Mutating a nanobody against a bacterial DUF5666 domain-containing protein

The target was a bacterial DUF5666 domain-containing protein, or possibly one domain of it: MVTMLATVVQSWNTTQVLVTDNSNGQEVLVNTSFNTGNLSAGDQVRIVYDGIMTASIPPQISAQSICVQRLY

The starting binder was a nanobody (VHH) of 120 residues: EVQLLESGGGEVQPGGSLRLSCAASGFTVSTSRMSWYRQAPGKQREWVSVIIHTGTTLYAESVKGRFTISRDNAKNTLYLQMSSLRAEDTAVYYCAKTSIPSPTNLEKYWGQGTLVTVKP

Predicted structure:
């Protein structure tokens, strides 16, 4: 399992959300089997996935979980 | 038609500052995903910074704390304020707009670049 720290850009629907990978600025389409309706543009998130990223444009991942990050 | 025109590059000494500008036409900067990239001679283009439509900014680790991305909605212009410049910041800097009209369709538009040289 791999962790990505990312910033939410745009939700397409409750199972597809576009994010920016905080480490390299890459746009990534995140697919889920769970509802992401609680995510808003600008949210800082931690995404857990299997490390598989498609070669498409934008690249896609299938998230196991997404958690909004908090600052202390 | 999307057009991006960078300016503000030049020669500067280490520790110096420059502000790059990117004048945009054909779209609205304040509602767009706007980025800066750079490319040193003989190297691959690398991401520097992004500002998304909400105003949230992100930076490459190598420039955090030294560079600031911003925009001026009235002038439809993107900026990169660079400070504490180092020799490794020498590159051609590119302004970019990313359009994502659907989940599987991503288009990038690039300016011509402006050269920043940090003299040893």
């Amino acid at each position: 399992m791999v962790t990505m720290l990312a910033t939410v850009v745009q939700s397409w629907n409750t199972t597809q959300v576009l994010v920016t990978d905080n480490s390299n600025g890459q746009e990534v389409l995140v697919n889920t089997s769970f509802n992401t309706g609680n995510l808003s543009a600008g949210d800082q998130v931690r995404i857990v996935y299997d490390g598989i990223m498609t070669a498409s444009i934008p690249p896609q991942i299938s998230a196991q979980s997404i958690c909004v990050q908090r600052l202390y | 038609e999307v057009q991006l025109l960078e300016s503000g590059g030049g020669e500067v000494q280490p520790g110096g500052s420059l502000r790059l500008s990117c004048a945009a036409s054909g779209f609205t900067v304040s509602t767009s995903r706007m980025s800066w990239y750079r490319q040193a001679p003989g190297k691959q283009r690398e991401w520097v910074s992004v500002i998304i439509h909400t105003g949230t900014t992100l930076y490459a680790e190598s420039v955090k704390g030294r560079f600031t991305i911003s925009r001026d909605n009235a002038k439809n212009t993107l900026y990169l304020q660079m400070s504490s410049l180092r020799a490794e910041d020498t590159a051609v800097y590119y302004c970019a707009k990313t359009s994502i009209p659907s989940p599987t369709n991503l288009e990038k538009y690039w300016g011509q670049g402006t050269l920043v040289t940090v003299k040893p």

The site lay across several target strands, including W12, L18, T20, E27 and L29, and nearby loops, including N22, A41, I57 and P58. Target E27 formed salt bridges with R33 in the binder's CDR1 and K108 in its CDR3. Also in CDR3, I100 rested on target W12 and L18, with P103 and L106 making further nonpolar contacts. CDR2 met target T20, N22 and A41, and the binder's framework residue W47 lay against target N24 and G25.

Numbering is sequential along each chain and follows no antibody scheme. Nothing here was measured; all structures and outcomes are computed predictions.

With T54→I applied in the binder's CDR2, binding to the target was predicted to be enhanced. Both threonine and isoleucine sat against target A41, but isoleucine kept the branched shape while replacing a hydroxyl with more hydrocarbon, probably a better match for alanine's methyl group. Elsewhere, binder R33 gained packing against target T20, and binder H53 settled onto target V9. The mutation was carried forward.

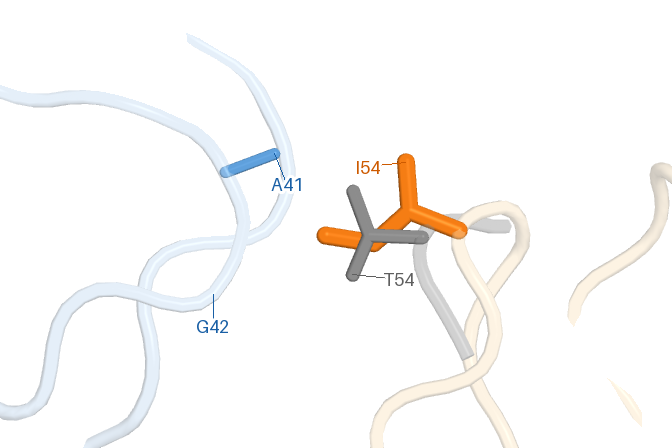
Binder T54→I beside target A41 and G42, with the old side chain in gray, the new one in orange and target residues in blue. Dashes in these pictures mark polar contacts in a single prediction; some don't hold up in repeat predictions, and the text doesn't count them.

Within the binder's CDR2, the H53→M change decreased predicted affinity relative to the best design so far. Histidine had rested against target V9, whereas methionine only grazed V9 and Q10. A flexible chain apparently could not stand in for the flat ring, even though it was more hydrophobic. H53 stayed.

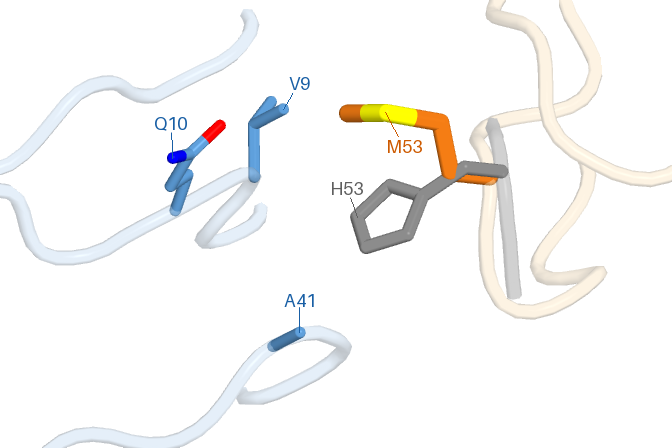
Binder H53→M with target V9, Q10 and A41.

The V50→P variant, also in CDR2, showed reduced binding in the prediction and was set aside. Valine had only brushed target T20, and proline made no lasting contact. Binder T56 gained a contact with target G42, but binder H53 left target V9 and binder T98 lost a hydrogen bond to target E27. Proline restricts the backbone and lacks an amide hydrogen, so it may have disturbed the strand that positioned other residues.

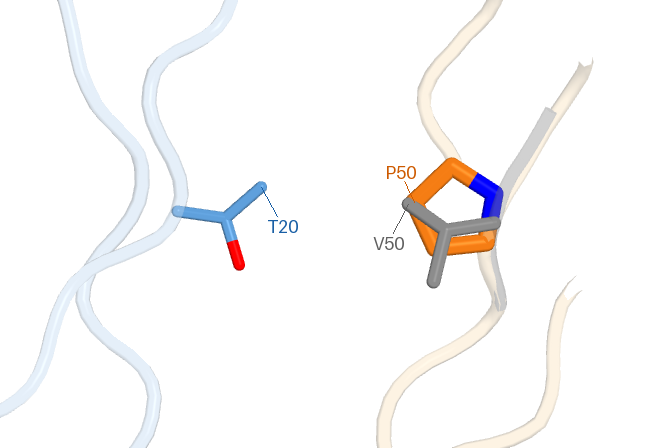
Binder V50→P with target T20.

For I54→L in CDR2, predicted binding deteriorated sharply relative to the best design so far. Leucine still lay against target A41, but the neighboring binder residue H53 lost its contact with target V9. Leucine and isoleucine are isomers, so hydrophobicity alone could hardly explain the preference here. Branching next to the backbone, which threonine and isoleucine share, may have helped seat the loop. I54 was retained.

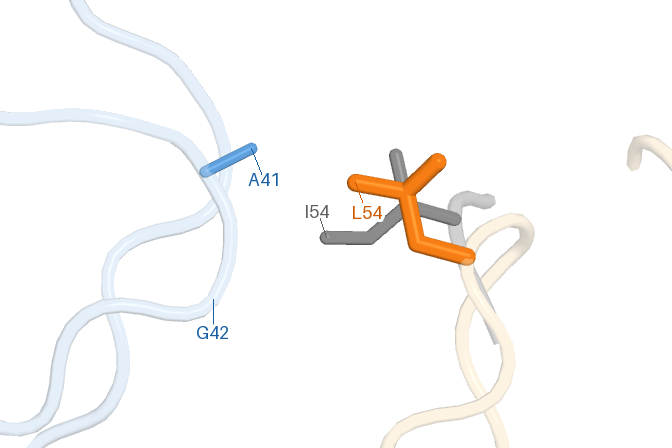
Binder I54→L with target A41 and G42.

When H53→I was introduced into CDR2 of the best design so far, modelled binding was weakened. Isoleucine gave up histidine's contact with target V9 and found no stable replacement. It might look like a natural partner for valine, but a nonpolar side chain can pack only where its geometry lets it reach. Histidine was kept.

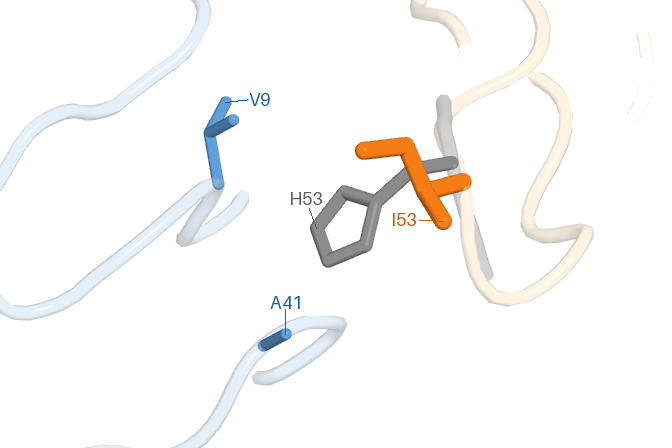
Binder H53→I with target V9 and A41.

The thing to know about P103→V, in CDR3, is that it weakened the predicted interaction. Valine lay against target W12 and L29 just as proline had, so the contacts did not explain the loss. Proline may have held the loop in a useful shape or fitted the tryptophan ring more closely, and it remained in the design.

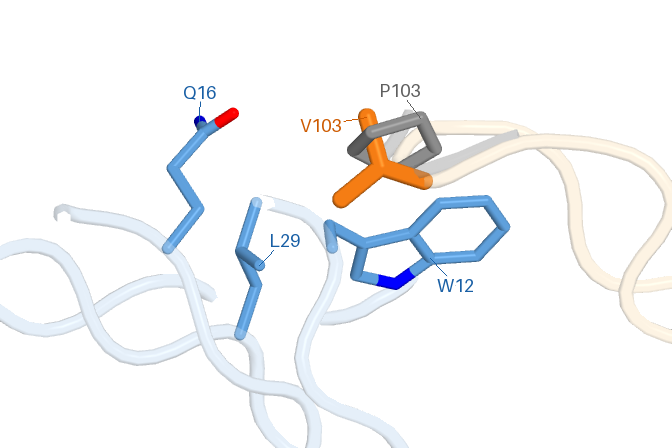
Binder P103→V with target W12, Q16 and L29.

With L106→Q applied in CDR3, binding was expected to be greatly reduced. Leucine had nestled against target E27, I57 and P58, while the variant could not be placed reliably on the target, leaving its contacts unknown. A polar amide was plausibly a poor partner for the nonpolar surface of I57 and P58. The mutation was dropped.

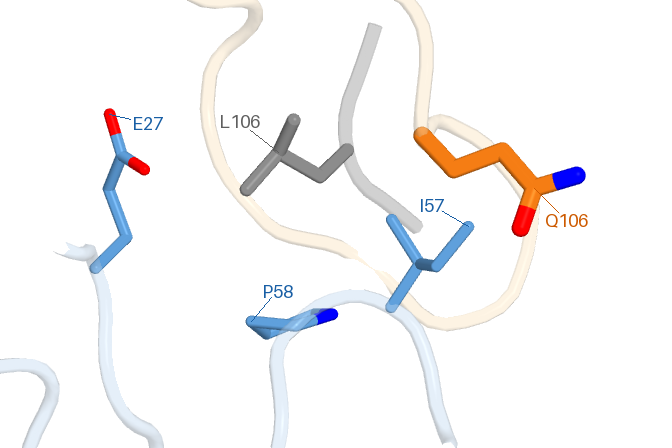
Binder L106→Q, overlaid on the earlier design's pose, with target E27, I57 and P58.

Within CDR2, the T56→Y change lowered the binder's computed affinity and was not kept. Threonine had only skimmed target T7 and G42. Tyrosine pressed against target T7 and Q44 and hydrogen-bonded to Q44, while binder T98 lost its hydrogen bond to target E27. These changes did not clearly account for the decline, although accommodating the large ring may have carried a cost. New contacts alone did not make a better design.

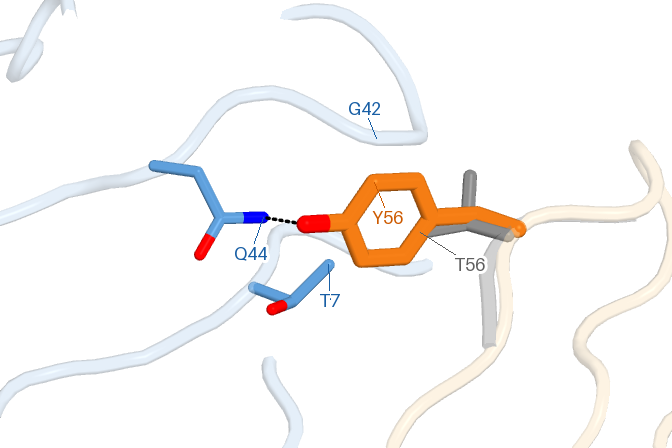
Binder T56→Y with target T7, G42 and Q44.

The L106→Y variant in CDR3 showed about the same predicted binding as the best design so far. Tyrosine preserved leucine's contacts with target I57 and P58 but not with E27, which binder I100 now touched. Binder R33 lost its packing against target T20, as did binder P103 against target L29. The aromatic ring seemed able to supply the nonpolar surface that glutamine lacked, but with no net gain, L106 stayed.

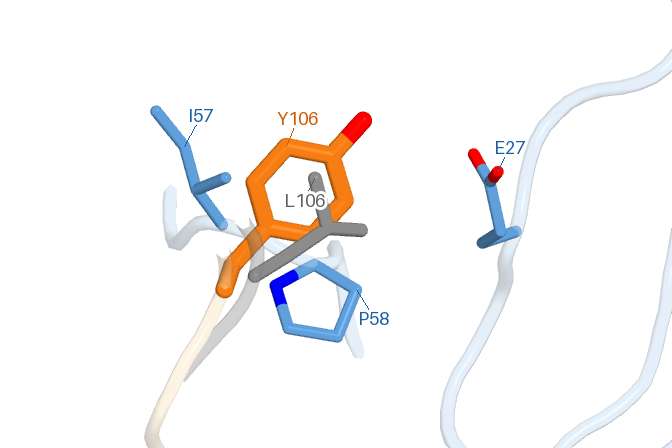
Binder L106→Y with target E27, I57 and P58.

For K108→Y in CDR3, modelled binding persisted essentially unchanged. Lysine's salt bridge to target E27 gave way to a hydrogen bond from tyrosine. Packing was lost between binder R33 and target T20, and between binder L106 and target I57. A positive charge thus appeared dispensable here when a neutral donor could engage the carboxylate. The best design so far kept K108.

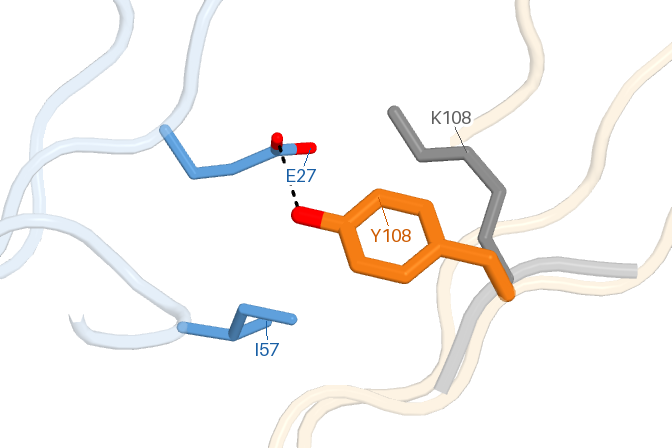
Binder K108→Y with target E27 and I57.

When N105→S was introduced into CDR3, predicted binding improved, and the variant became the best design so far. Asparagine and serine both made only glancing contact with target I57 and P58, and binder T98 lost its hydrogen bond to target E27, so the contacts offered no explanation. The smaller residue may have suited the loop's conformation. The result also cautioned against blaming earlier declines on that hydrogen bond alone.

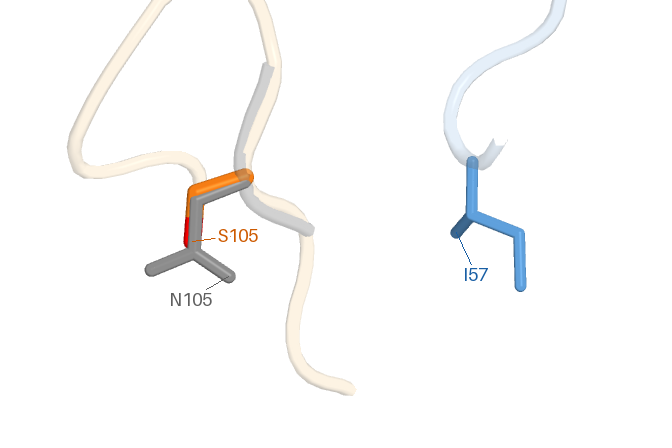
Binder N105→S with target I57.

The thing to know about T98→H, in CDR3, is that it greatly weakened the computed interaction. Threonine by now only brushed target E27. Histidine pressed against that glutamate and hydrogen-bonded to it, but the salt bridge from binder K108 disappeared. The ring may have crowded an already occupied spot, a different matter from K108→Y, where position 108 itself still bonded to E27. T98 was retained.

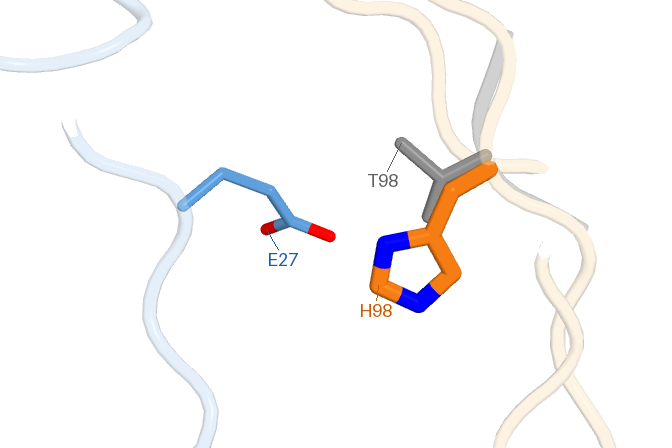
Binder T98→H with target E27.

With I52→Q applied in CDR2, binding was predicted to be roughly maintained. Isoleucine had lightly touched target T7, V8, V9, T20 and G42, whereas glutamine settled against V9, and binder L58 gained contact with target T7. In exchange, binder H53 left V9, and binder R33 lost both its packing against T20 and a hydrogen bond to the backbone of target G25. Gains and losses seemed to cancel, and I52 stayed.

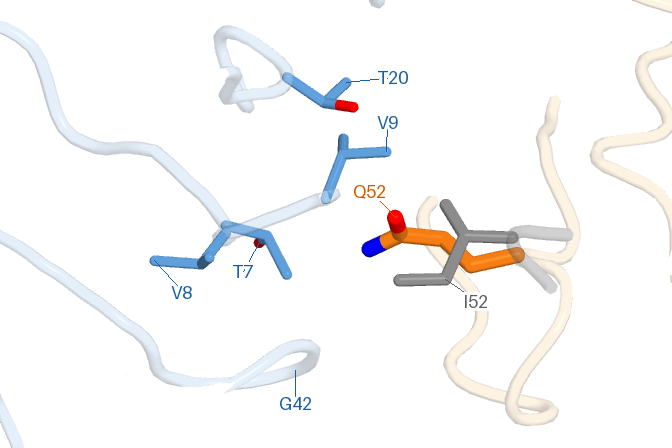
Binder I52→Q with target T7, V8, V9, T20 and G42.

Within CDR3, the L106→K change sharply decreased the binder's predicted affinity and was discarded. Leucine had lain against target E27, I57 and P58, but no trustworthy arrangement of the complex emerged with lysine. Although a nearby glutamate might seem to invite a positive charge, the results with glutamine, tyrosine and lysine together suggested that this position mainly needed to cover I57 and P58 with a broad nonpolar surface.

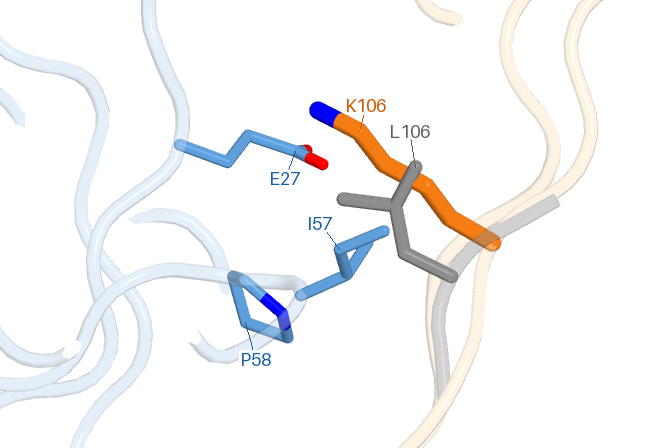
Binder L106→K with target E27, I57 and P58.

The H53→F variant in CDR2 showed greatly reduced binding in the prediction. Phenylalanine lost histidine's contact with target V9 and held no other, so a flat ring was not sufficient. Since methionine and isoleucine had also fallen short, histidine's particular combination of compact shape and polarity may have been what suited this position. It remained in place.

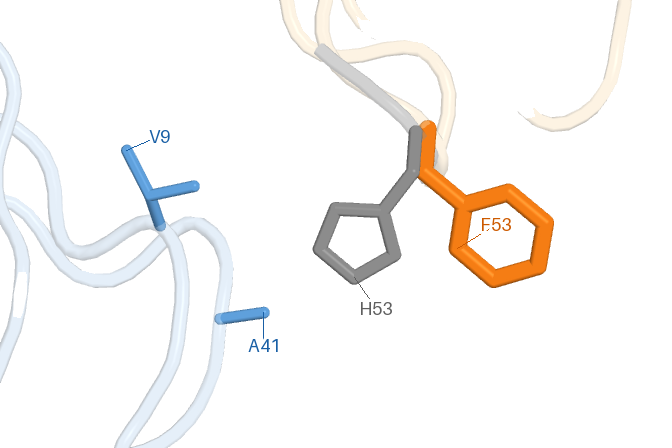
Binder H53→F with target V9 and A41.

For R33→Y in CDR1, predicted binding improved relative to the best design so far, and the mutation was carried forward. Arginine had lain against target T20 and E27, with a salt bridge to E27 and hydrogen bonds to T20 and the backbone of target G25. Tyrosine gave up the salt bridge and the G25 bond, but hydrogen-bonded to both T20 and E27 while packing against target V9 and E27. Binder P103 also gained contact with target Q16. Tyrosine probably suited this mixed surface because its hydroxyl served the polar partners while its ring reached the valine.

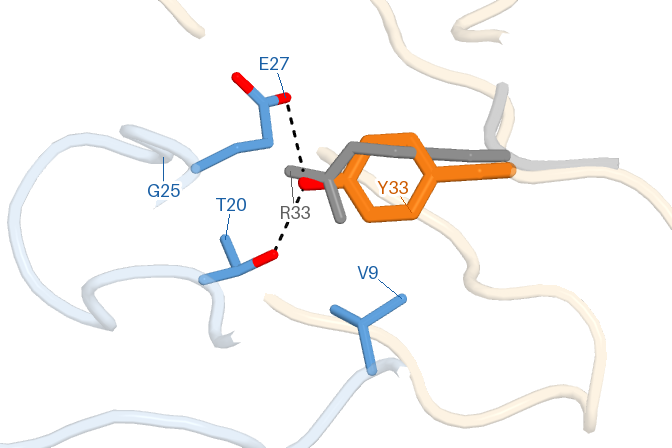
Binder R33→Y with target V9, T20, G25 and E27.

When L58→Y was introduced into CDR2 of the best design so far, modelled binding was severely weakened. Leucine had fitted against target T20 and N22, whereas the variant's placement was too uncertain for its contacts to be read. The longer, rigid side chain may have been too bulky for that space. L58 was kept.

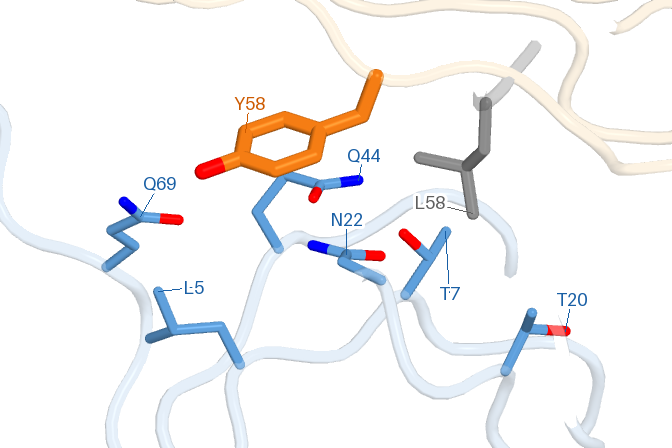
Binder L58→Y with target residues including T7, T20, N22 and Q44.

The thing to know about Y59→N, in CDR2, is that it left the predicted interaction about where it was. Tyrosine had only grazed target N22, and asparagine made no persistent contact, suggesting that this side chain contributed little to the interface. The mutation was not adopted.

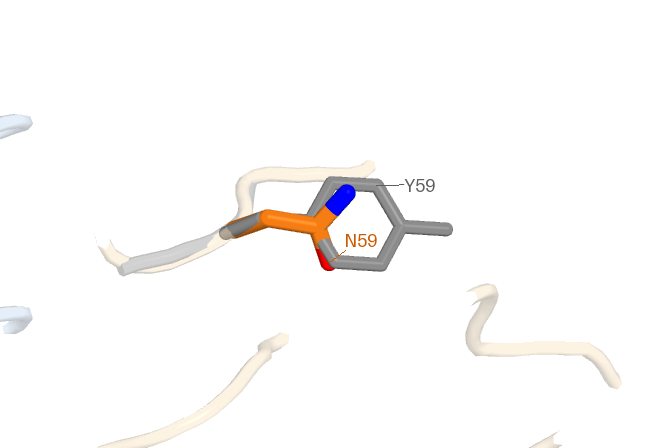
Binder Y59→N, with no target residue close enough to be drawn.

The best design overall combined T54→I, N105→S and R33→Y. It was predicted to bind far better than the starting nanobody, and its interface was modelled with confidence.

Its sequence was: EVQLLESGGGEVQPGGSLRLSCAASGFTVSTSYMSWYRQAPGKQREWVSVIIHIGTTLYAESVKGRFTISRDNAKNTLYLQMSSLRAEDTAVYYCAKTSIPSPTSLEKYWGQGTLVTVKP

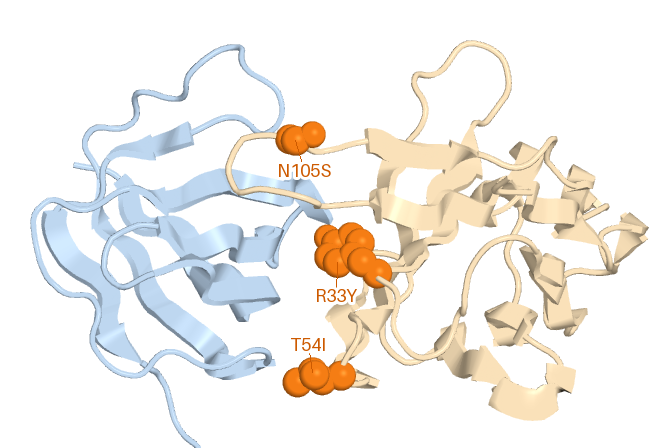
The whole final complex, with the target in pale blue, the binder in pale orange and the side chains changed by R33→Y, T54→I and N105→S as orange spheres.

Taken together, the predictions favored a binder that offered hydrogen bonds to target T20 and E27 and surrounded them with closely fitting nonpolar contacts. Tyrosine at binder position 33 did both jobs, and either lysine or tyrosine at 108 could engage E27. In CDR3, they favored proline at 103 against target W12, Q16 and L29, leucine or tyrosine at 106 over target I57 and P58, and serine over asparagine at 105. In CDR2, they favored histidine at 53 against target V9, isoleucine at 54 against target A41, and leucine at 58 against target T20 and N22. Binder W47, on target N24 and G25, and binder I100, on target W12 and L18, also carried the interface, although no alternatives were tried there.

The predictions argued against flexible polar or charged side chains at binder position 106, hydrophobic replacements for H53, leucine at 54, proline at 50, valine at 103, and larger rings at 56, 58 and 98. Positions 52 and 59 tolerated the polar replacements tried. On this target, the predictions favored a close match of shape and polarity over simply adding bulk, charge or hydrophobic surface.